Side-chain edits in a nanobody directed at thiamine diphosphokinase

The site on thiamine diphosphokinase from Johnsonella ignava posed a problem of mixed chemistry. Its strands and loops carry aromatic rings among acidic, basic and hydroxyl-bearing side chains, so a binder must cover nonpolar surface while compensating polar groups for the water they lose. All structures and outcomes described here were computed, and none was measured in a laboratory.

Target sequence: MGILKKTPESVYLIAGKPSDKAFVKNFLINKKDNELIFAVDSGLEALDSINIVPDIILGDFDSVGKGILKKYIDKKDIRIIRHNPIKDASDTELAVDECIKARIRKIYMLNCLGGRMDHTFANIYLAYKCIKNDVDVYIFDEFNKIYFRKSSFELNRSNLYGKYIAFFSTYRPVSNFYITGFKYPLRTQVLDSWLNPSLTISNELIEPSGYVSFEDGAVMVIESRDKKPDWSNNK

Starting nanobody: QVQLVESGGGLVQSGDSLRLSCTASGRSFSKDFLGWYRQAPGKRRELVADISSSGRIIYADSVKGRFTISRDNTKDTVYLQMNSLKPEDTAVYYCNANDPKRGRRYWGKGTQVTVSS

This is the structural model for those sequences.
């Protein structure tokens, strides 16, 4: 059916975009034993450099197969998925599709932002594809948390990834968009980021919780910060 | 099966009060966000009032101070107390529930409120 023996609640998908080595390692400190690590393409090299063993490896392996893949190819507990180098979908999309087939409920995508912007946009659209399939996807890097909501939601200030929060419409406008608990409250019958792309950026949650109410559409949420996290208190 | 059933609509005079109720069934709604929307003839549907599972409330500016939303999680019911009604409050009022865990929205069939001058 899918590539996974069990249906864990969450998967950590590690792609190959550059990041601070400490970011991935410290993010994975919070991983539960029943959650899986899915290495995509050169994301295997990123994990190997910090001595983290993935549960699943996906790629064509032409660029990786000589040294690093050899360390993992004979391990019984690691699933390796090979694909044709000529394909209709990126390695990241193929990995996400495997998670959807396996009925994974939540995906954390790391090392998916930056560098070539076409890859970055495709990965953001992929997170939207997941929410349409009832899979929660969170894209993280050192500065950003990106996700989508297709119905009203609350944010808790103690759980925020960064000081700033922005709300964007998706392929169509969001109707009856209202927010409360934020530094800049907004009440609009139509939120359309194609018409007013900077309307919601740099907002801040100033109350202990914030409520985002909307009638129809889907909202992209970006929680962001100016400075990377201080990992000195994480062992 | 999830169902939302509104009640309490009707014909009233300007200045009167009405209380709308919406009872949800099919599961517990204590974690849902509940609300009221309305649609007048020839107008877009608009938010009236909304209450989150943690008790955060949003009112449309046109009803603030006159309408009060509340919920009773033991009955899976949301209420809209509408005071000082005006002819411009005439609309079909719809109950709404948002399931934040699944990202799903549910709607009632609506109840007519008509306020004559």
């Amino acid at each position: 059916m899918g590539i996974l023996k069990k249906t864990p609640e969450s998967v950590y998908l590690i792609a190959g975009k550059p990041s601070d080595k400490a970011f991935v390692k410290n993010f994975l400190i919070n991983k539960k034993d029943n959650e899986l690590i899915f290495a995509v393409d050169s994301g295997l090299e990123a994990l190997d450099s910090i001595n983290i063993v993935p549960d699943i490896i996906l790629g064509d392996f032409d660029s990786v197969g000589k040294g690093i893949l050899k360390k993992y190819i004979d391990k019984k507990d690691i699933r390796i998925i090979r694909h044709n180098p000529i394909k209709d979908a990126s390695d990241t999309e193929l990995a996400v599709d495997e998670c959807i087939k396996a009925r994974i409920r939540k995906i954390y995508m790391l090392n998916c932002l930056g560098g070539r912007m076409d890859h970055t946009f495709a990965n953001i659209y992929l997170a939207y594809k997941c929410i349409k399939n009832d899979v929660d996807v969170y894209i993280f890097d050192e500065f950003n948390k990106i996700y989508f909501r297709k119905s009203s939601f609350e944010l808790n200030r103690s759980n925020l990834y960064g000081k700033y929060i922005a709300f964007f419409s998706t392929y169509r406008p969001v109707s009856n968009f209202y927010i409360t608990g934020f530094k800049y409250p907004l009440r609009t019958q139509v939120l359309d980021s194609w018409l007013n792309p900077s309307l919601t950026i740099s907002n801040e949650l100033i109350e202990p919780s914030g409520y985002v109410s909307f009638e129809d559409g889907a909202v992209m949420v970006i929680e962001s910060r100016d400075k990377k996290p201080d990992w000195s208190n994480n062992k | 099966q999830v169902q939302l059933v509104e009640s309490g609509g009707g014909l009233v005079q300007s200045g009167d009060s009405l209380r709308l109720s919406c009872t949800a069934s099919g599961r517990s709604f204590s974690k849902d966000f509940l609300g009221w929307y309305r649609q007048a003839p020839g107008k877009r549907r608009e938010l009236v009032a909304d209450i989150s599972s943690s008790g955060r409330i949003i009112y449309a500016d046109s009803v603030k101070g006159r309408f009060t939303i509340s919920r009773d999680n033991t009955k899976d019911t949301v209420y809209l107390q509408m005071n000082s009604l005006k002819p411009e409050d005439t609309a079909v009022y719809y109950c709404n529930a948002n399931d934040p865990k699944r990202g799903r929205r549910y709607w009632g069939k609506g109840t007519q409120v008509t306020v004559s001058s």

Numbering is sequential along each chain, not by an antibody scheme. Residues numbered above 117 are the target's, and the rest are the binder's unless stated otherwise.

In the starting model, binder Phe33 and the CDR2 loop gathered around target Tyr211 and Glu154. CDR3 lay beside target Lys150 and Ser151, and the framework met target Asn176, Tyr178 and Glu215. This design served as the first lead, and each mutant was built on and compared with the current lead.

The S52D/S54F/G103R mutant had greatly reduced predicted binding. In CDR2, Ser52 and Ser54 had both hydrogen-bonded to target Glu154, while Gly103 in CDR3 only grazed the surface. No reliable pose emerged, but placing an acid beside Glu154 while removing both hydroxyls was plausibly costly.

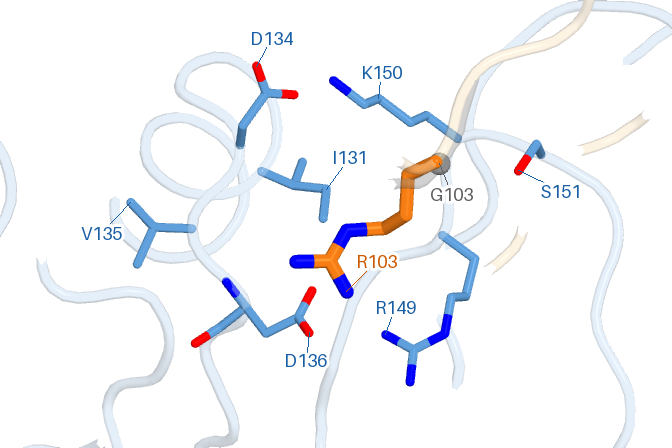
G103R is overlaid on the earlier pose near target Asp136, Arg149 and Lys150, with the old side chain gray, the new one orange and target residues blue. These views use one predicted model apiece and draw its polar contacts as dashes; only those that persist from model to model count as bonds in the text.

With F33V/D50W/S52V, predicted binding was also sharply reduced. Phe33 in CDR1 had rested against target Ser152, Phe153, Glu154 and Tyr211, and Asp50 in CDR2 had hydrogen-bonded to Tyr211 and Ser213. The new arrangement was uncertain; the missing ring, the bulky tryptophan or the lost Ser52 hydroxyl could each have contributed.

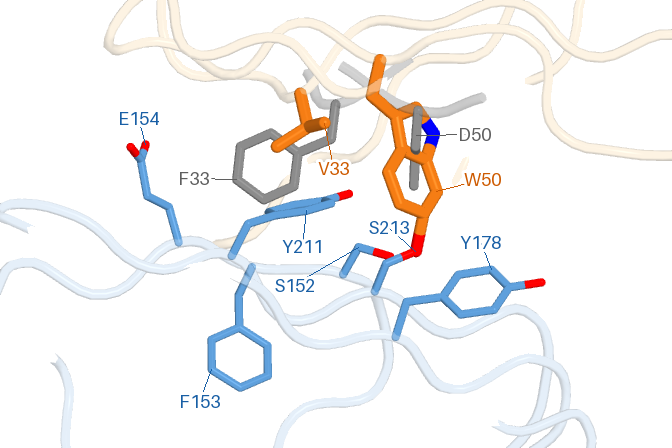
D50W and F33V are shown with target Phe153, Glu154, Tyr211 and Ser213.

S53G/R102V reduced predicted binding. Ser53 in CDR2 had only brushed target Glu154, as had Arg102 in CDR3 with Asp134 and Lys150. The mutant could not be placed with confidence, and such marginal contacts did not explain why.

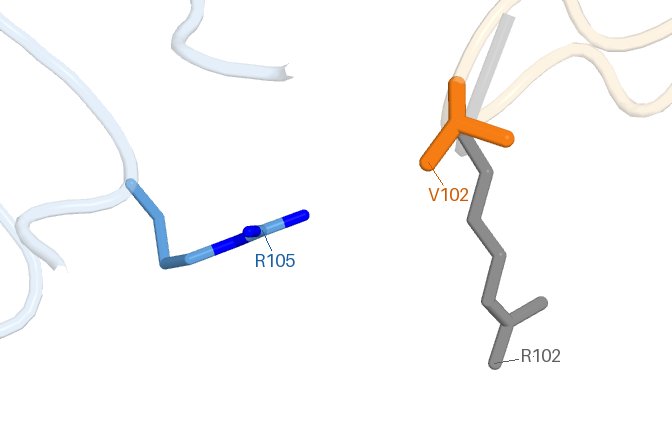
R102V is overlaid on the earlier pose, with the target's own Arg105.

For S52V/S54K/G103L, predicted binding was much reduced, and the binding geometry was unresolved. Both serines that had bonded to target Glu154 were gone. Lysine can pair with glutamate, but that possibility was evidently not enough in this combination.

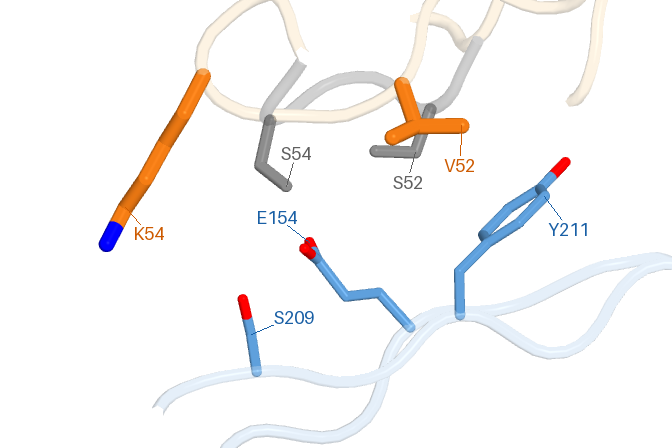
S52V and S54K are shown with target Glu154, Ser209 and Tyr211.

S52N/R56Q improved predicted binding and became the current lead. Asn52 preserved the hydrogen bond to target Glu154 and the contact with Tyr211. Further along CDR2, Gln56 kept the hydrogen bonds to Ser209 but gave up arginine's salt bridge to Glu207. Elsewhere, framework Leu47 gained a backbone hydrogen bond to target Asn176, and Arg104 lost its salt bridge to target Asp134. Amides appeared to suit this polar patch, although neither edit could be credited alone.

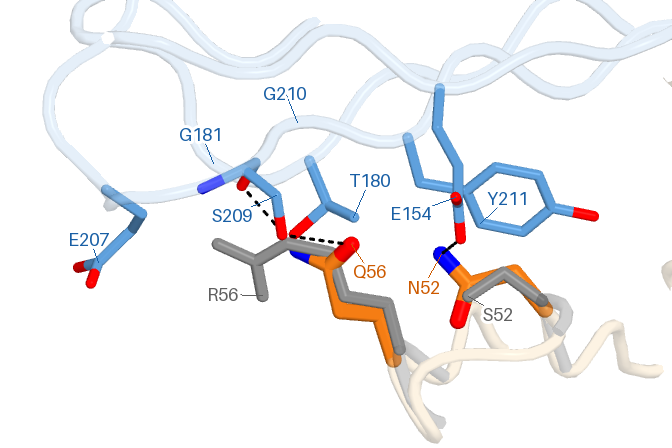
R56Q and S52N are shown with target Glu154, Glu207, Ser209 and Tyr211.

The single edit G103Q improved predicted binding and was carried forward. Where glycine had hardly reached the target, glutamine lay against Ile131, Arg149 and Lys150 and hydrogen-bonded to Asp136 and the Lys150 backbone. Binder Arg104 also regained its salt bridge. A long, neutral side chain probably fitted here because it could fill space and form hydrogen bonds among charges of both signs.

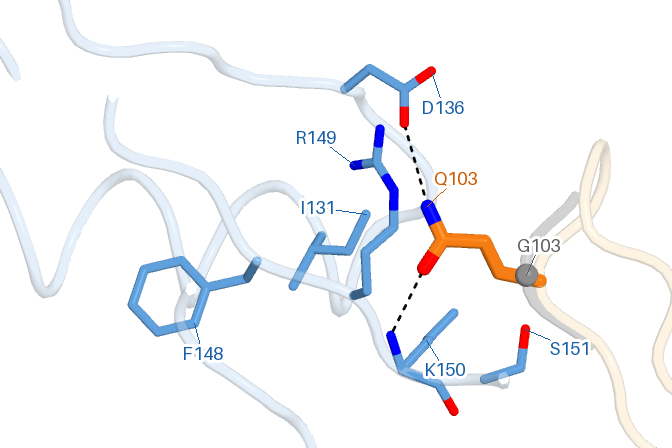
G103Q is shown with target Ile131, Asp136, Arg149 and Lys150.

S28N/Q56R left predicted binding essentially unchanged and was not kept. Position 28 in CDR1 had no persistent contact in either form. Arg56 restored the salt bridge to target Glu207 and reached Thr180, while Phe33 lost contact with target Glu154. The added contacts thus brought no clear net gain.

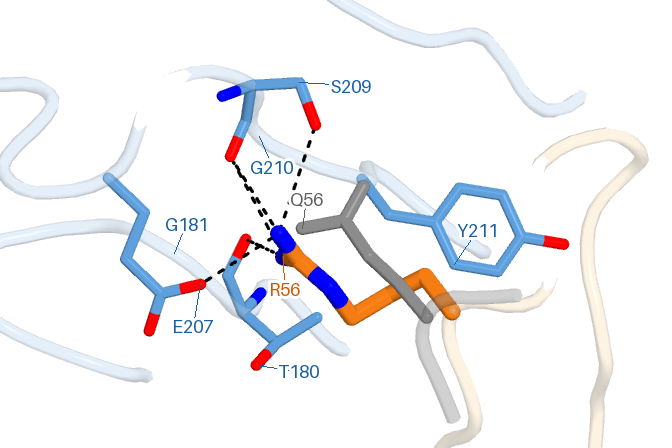
Q56R is shown with target Thr180, Glu207, Ser209 and Tyr211.

After N52P/D99S, predicted binding was reduced. Proline still touched target Tyr211 but could not donate a hydrogen bond to Glu154, and binder Asp50 lost its hold on Tyr211. New backbone hydrogen bonds, from Ser99 in CDR3 to target Ser151 and from Ser54 and Gly55 to Tyr211, apparently did not compensate.

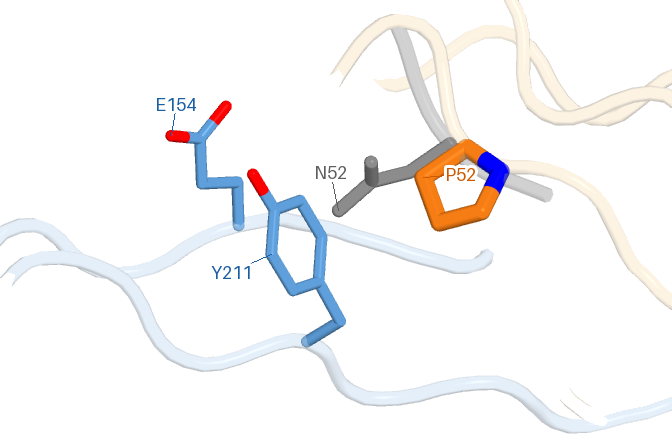
N52P is shown with target Glu154 and Tyr211.

In the S28N/G55R/Q56R mutant, predicted binding stayed about the same, and the current lead was retained. Arg56 again paired with target Glu207. The additional CDR2 arginine at position 55, like the glycine before it, found no lasting partner.

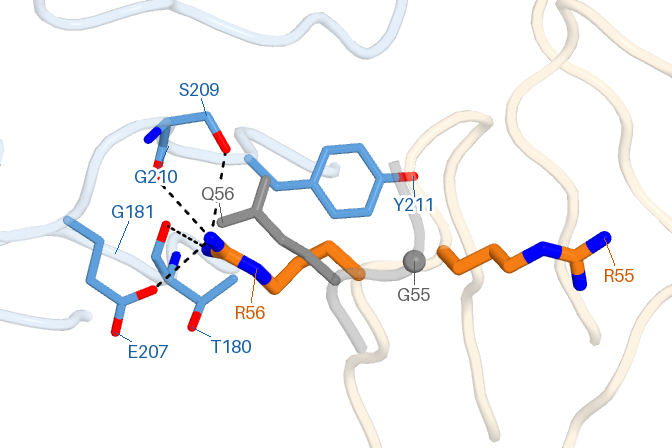
Q56R and G55R are shown with target Thr180, Glu207 and Ser209.

Q56I/Q103K gave reduced predicted binding. Isoleucine lay against target Ser209 and Tyr211 without glutamine's hydrogen bonds. Lys103 formed a salt bridge to target Asp136 but lost the bond to the Lys150 backbone and brought its positive charge close to Arg149. Binder Asn52 also lost its bond to Glu154. Missing hydrogen bonds, repulsion or both may have been responsible.

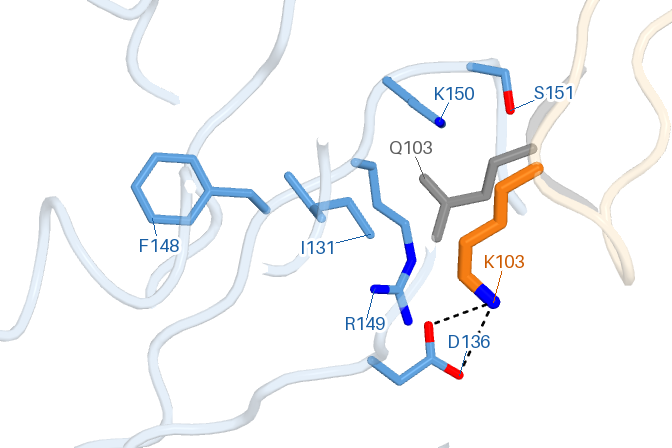
Q103K is shown with target Asp136, Arg149 and Lys150.

N52G/N98P strongly reduced predicted binding and yielded no dependable pose. Asn52 had bonded to target Glu154, and Asn98 in CDR3 had contacted Ser152. Besides removing both amides, flexible glycine and rigid proline may have altered the loop shapes.

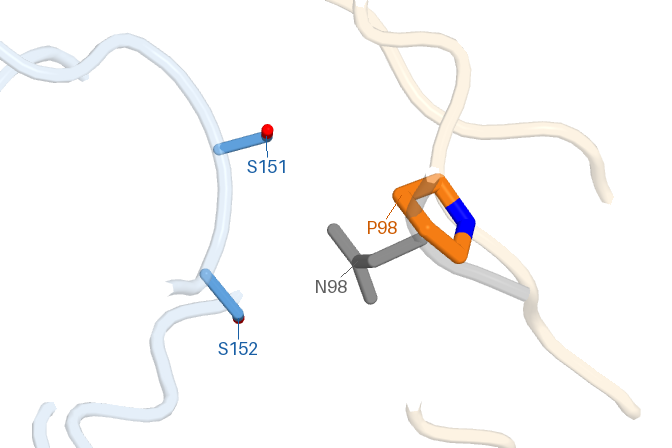
N98P is overlaid on the earlier pose beside target Ser151 and Ser152.

With S54R/Q56N, predicted binding was practically unchanged, so neither edit was kept. Arg54 replaced serine's hydrogen bond to target Glu154 with a salt bridge, whereas the shorter Asn56 no longer bonded to Ser209. The gain and loss may have offset each other.

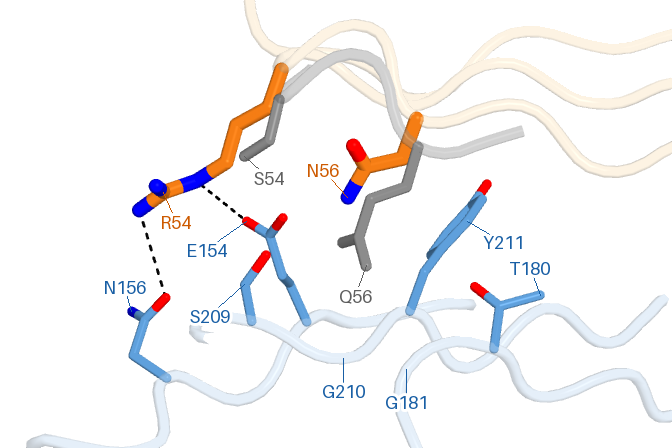
Q56N and S54R are shown with target Glu154, Ser209 and Tyr211.

F33N/R105Q led to a large reduction in predicted binding. Arg105 in CDR3 had hydrogen-bonded to the target backbone at Lys150, Glu215 and Gly217 and formed a salt bridge with Asp216. The mutant's placement was uncertain, but smaller amides probably could not reproduce this network or the broad packing of Phe33.

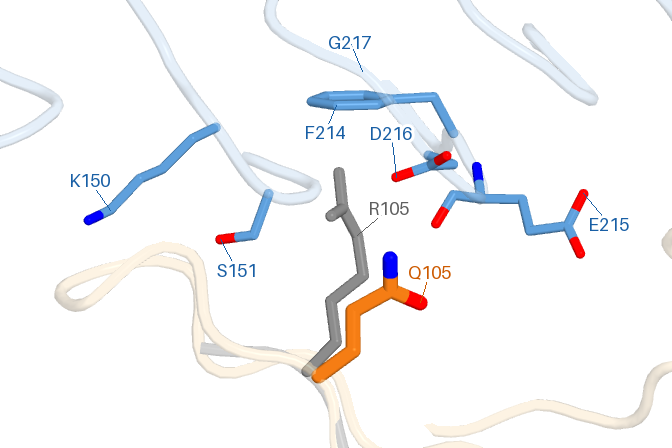
Binder R105Q is overlaid on the earlier pose near target Lys150, Glu215 and Asp216.

D32Y/N52T/Q56R improved predicted binding, and this mutant became the current lead. Thr52 sat against target Glu154 and Tyr211 without asparagine's hydrogen bond, so that bond appeared dispensable. Arg56 paired with Glu207 and bonded to Thr180 and the Ser209 backbone, and a close approach of binder Lys64 to the like-charged Arg187 disappeared. Position 32 in CDR1 made no stable contact before or after. Because Q56R had brought no gain in earlier combinations, its companions probably mattered, though their roles were not separated.

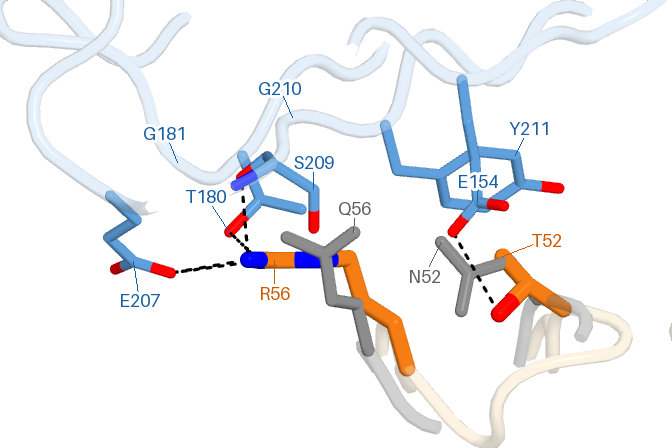
Q56R and N52T are shown with target Glu154, Thr180, Glu207 and Tyr211.

For D50P/R102Y/R105E, predicted binding was severely reduced, with no trustworthy pose. Arg102 had lacked a steady partner, but proline removed the Asp50 carboxylate that bonded to target Tyr211 and Ser213. Glu105 would also be expected to repel target Glu215 and Asp216.

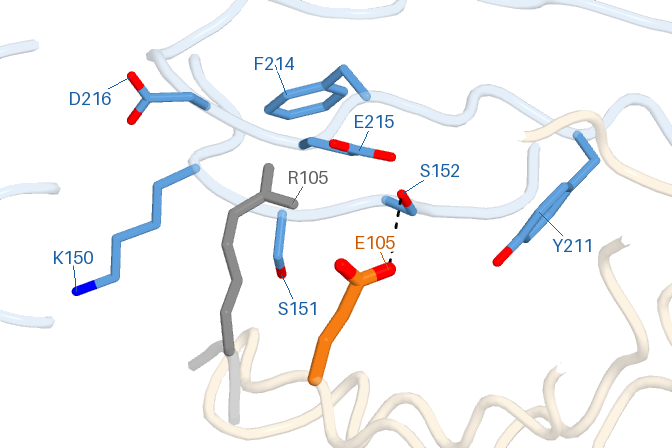
Binder R105E is shown with target Lys150, Phe214, Glu215 and Asp216.

F33N/R105P greatly reduced predicted binding and left the complex poorly defined. The ring against target Tyr211 and the arginine bonded to the Lys150 and Glu215 backbone were again removed together, so their separate costs remained unknown.

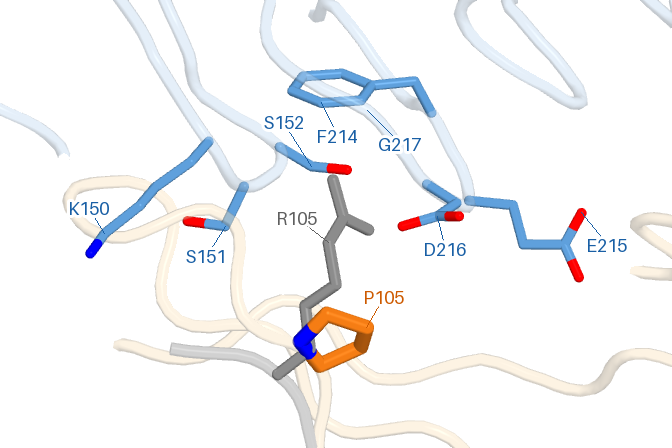
Binder R105P is overlaid on the earlier pose near target Lys150, Phe214 and Glu215.

The best design overall differed from the start by D32Y/S52T/G103Q, position 56 having returned to arginine. Its predicted binding was greatly improved over the start, and its interface was modelled with confidence.

Final sequence: QVQLVESGGGLVQSGDSLRLSCTASGRSFSKYFLGWYRQAPGKRRELVADITSSGRIIYADSVKGRFTISRDNTKDTVYLQMNSLKPEDTAVYYCNANDPKRQRRYWGKGTQVTVSS

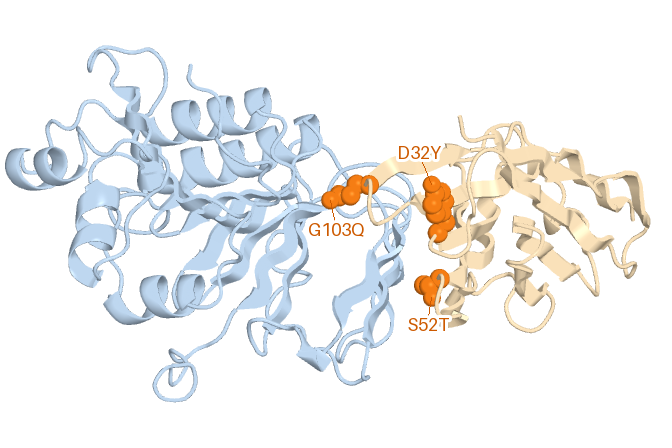
The final complex is shown with the target pale blue, the binder pale orange and side chains that differ from the start as orange spheres.

Overall, the predictions favored a binder that surrounded target Tyr211 with aromatic Phe33, hydrogen-bonding Asp50 and nonpolar Ile58, and met Glu154 with a polar residue at position 54. They preferred a small polar side chain at 52 and accepted arginine or an amide at 56. In CDR3 they favored Arg105 against the target backbone and neutral Gln103 between target Asp136 and Arg149, the only gain traced to a single edit. Framework Tyr37, Arg45, Leu47, Asp61 and Trp107 also contributed contacts but were never varied. Judging only from combined edits, the predictions disfavored replacing Phe33, Asp50 or Arg105, removing both CDR2 serine contacts with Glu154 at once, placing positive charge at 103, and putting proline at contact positions.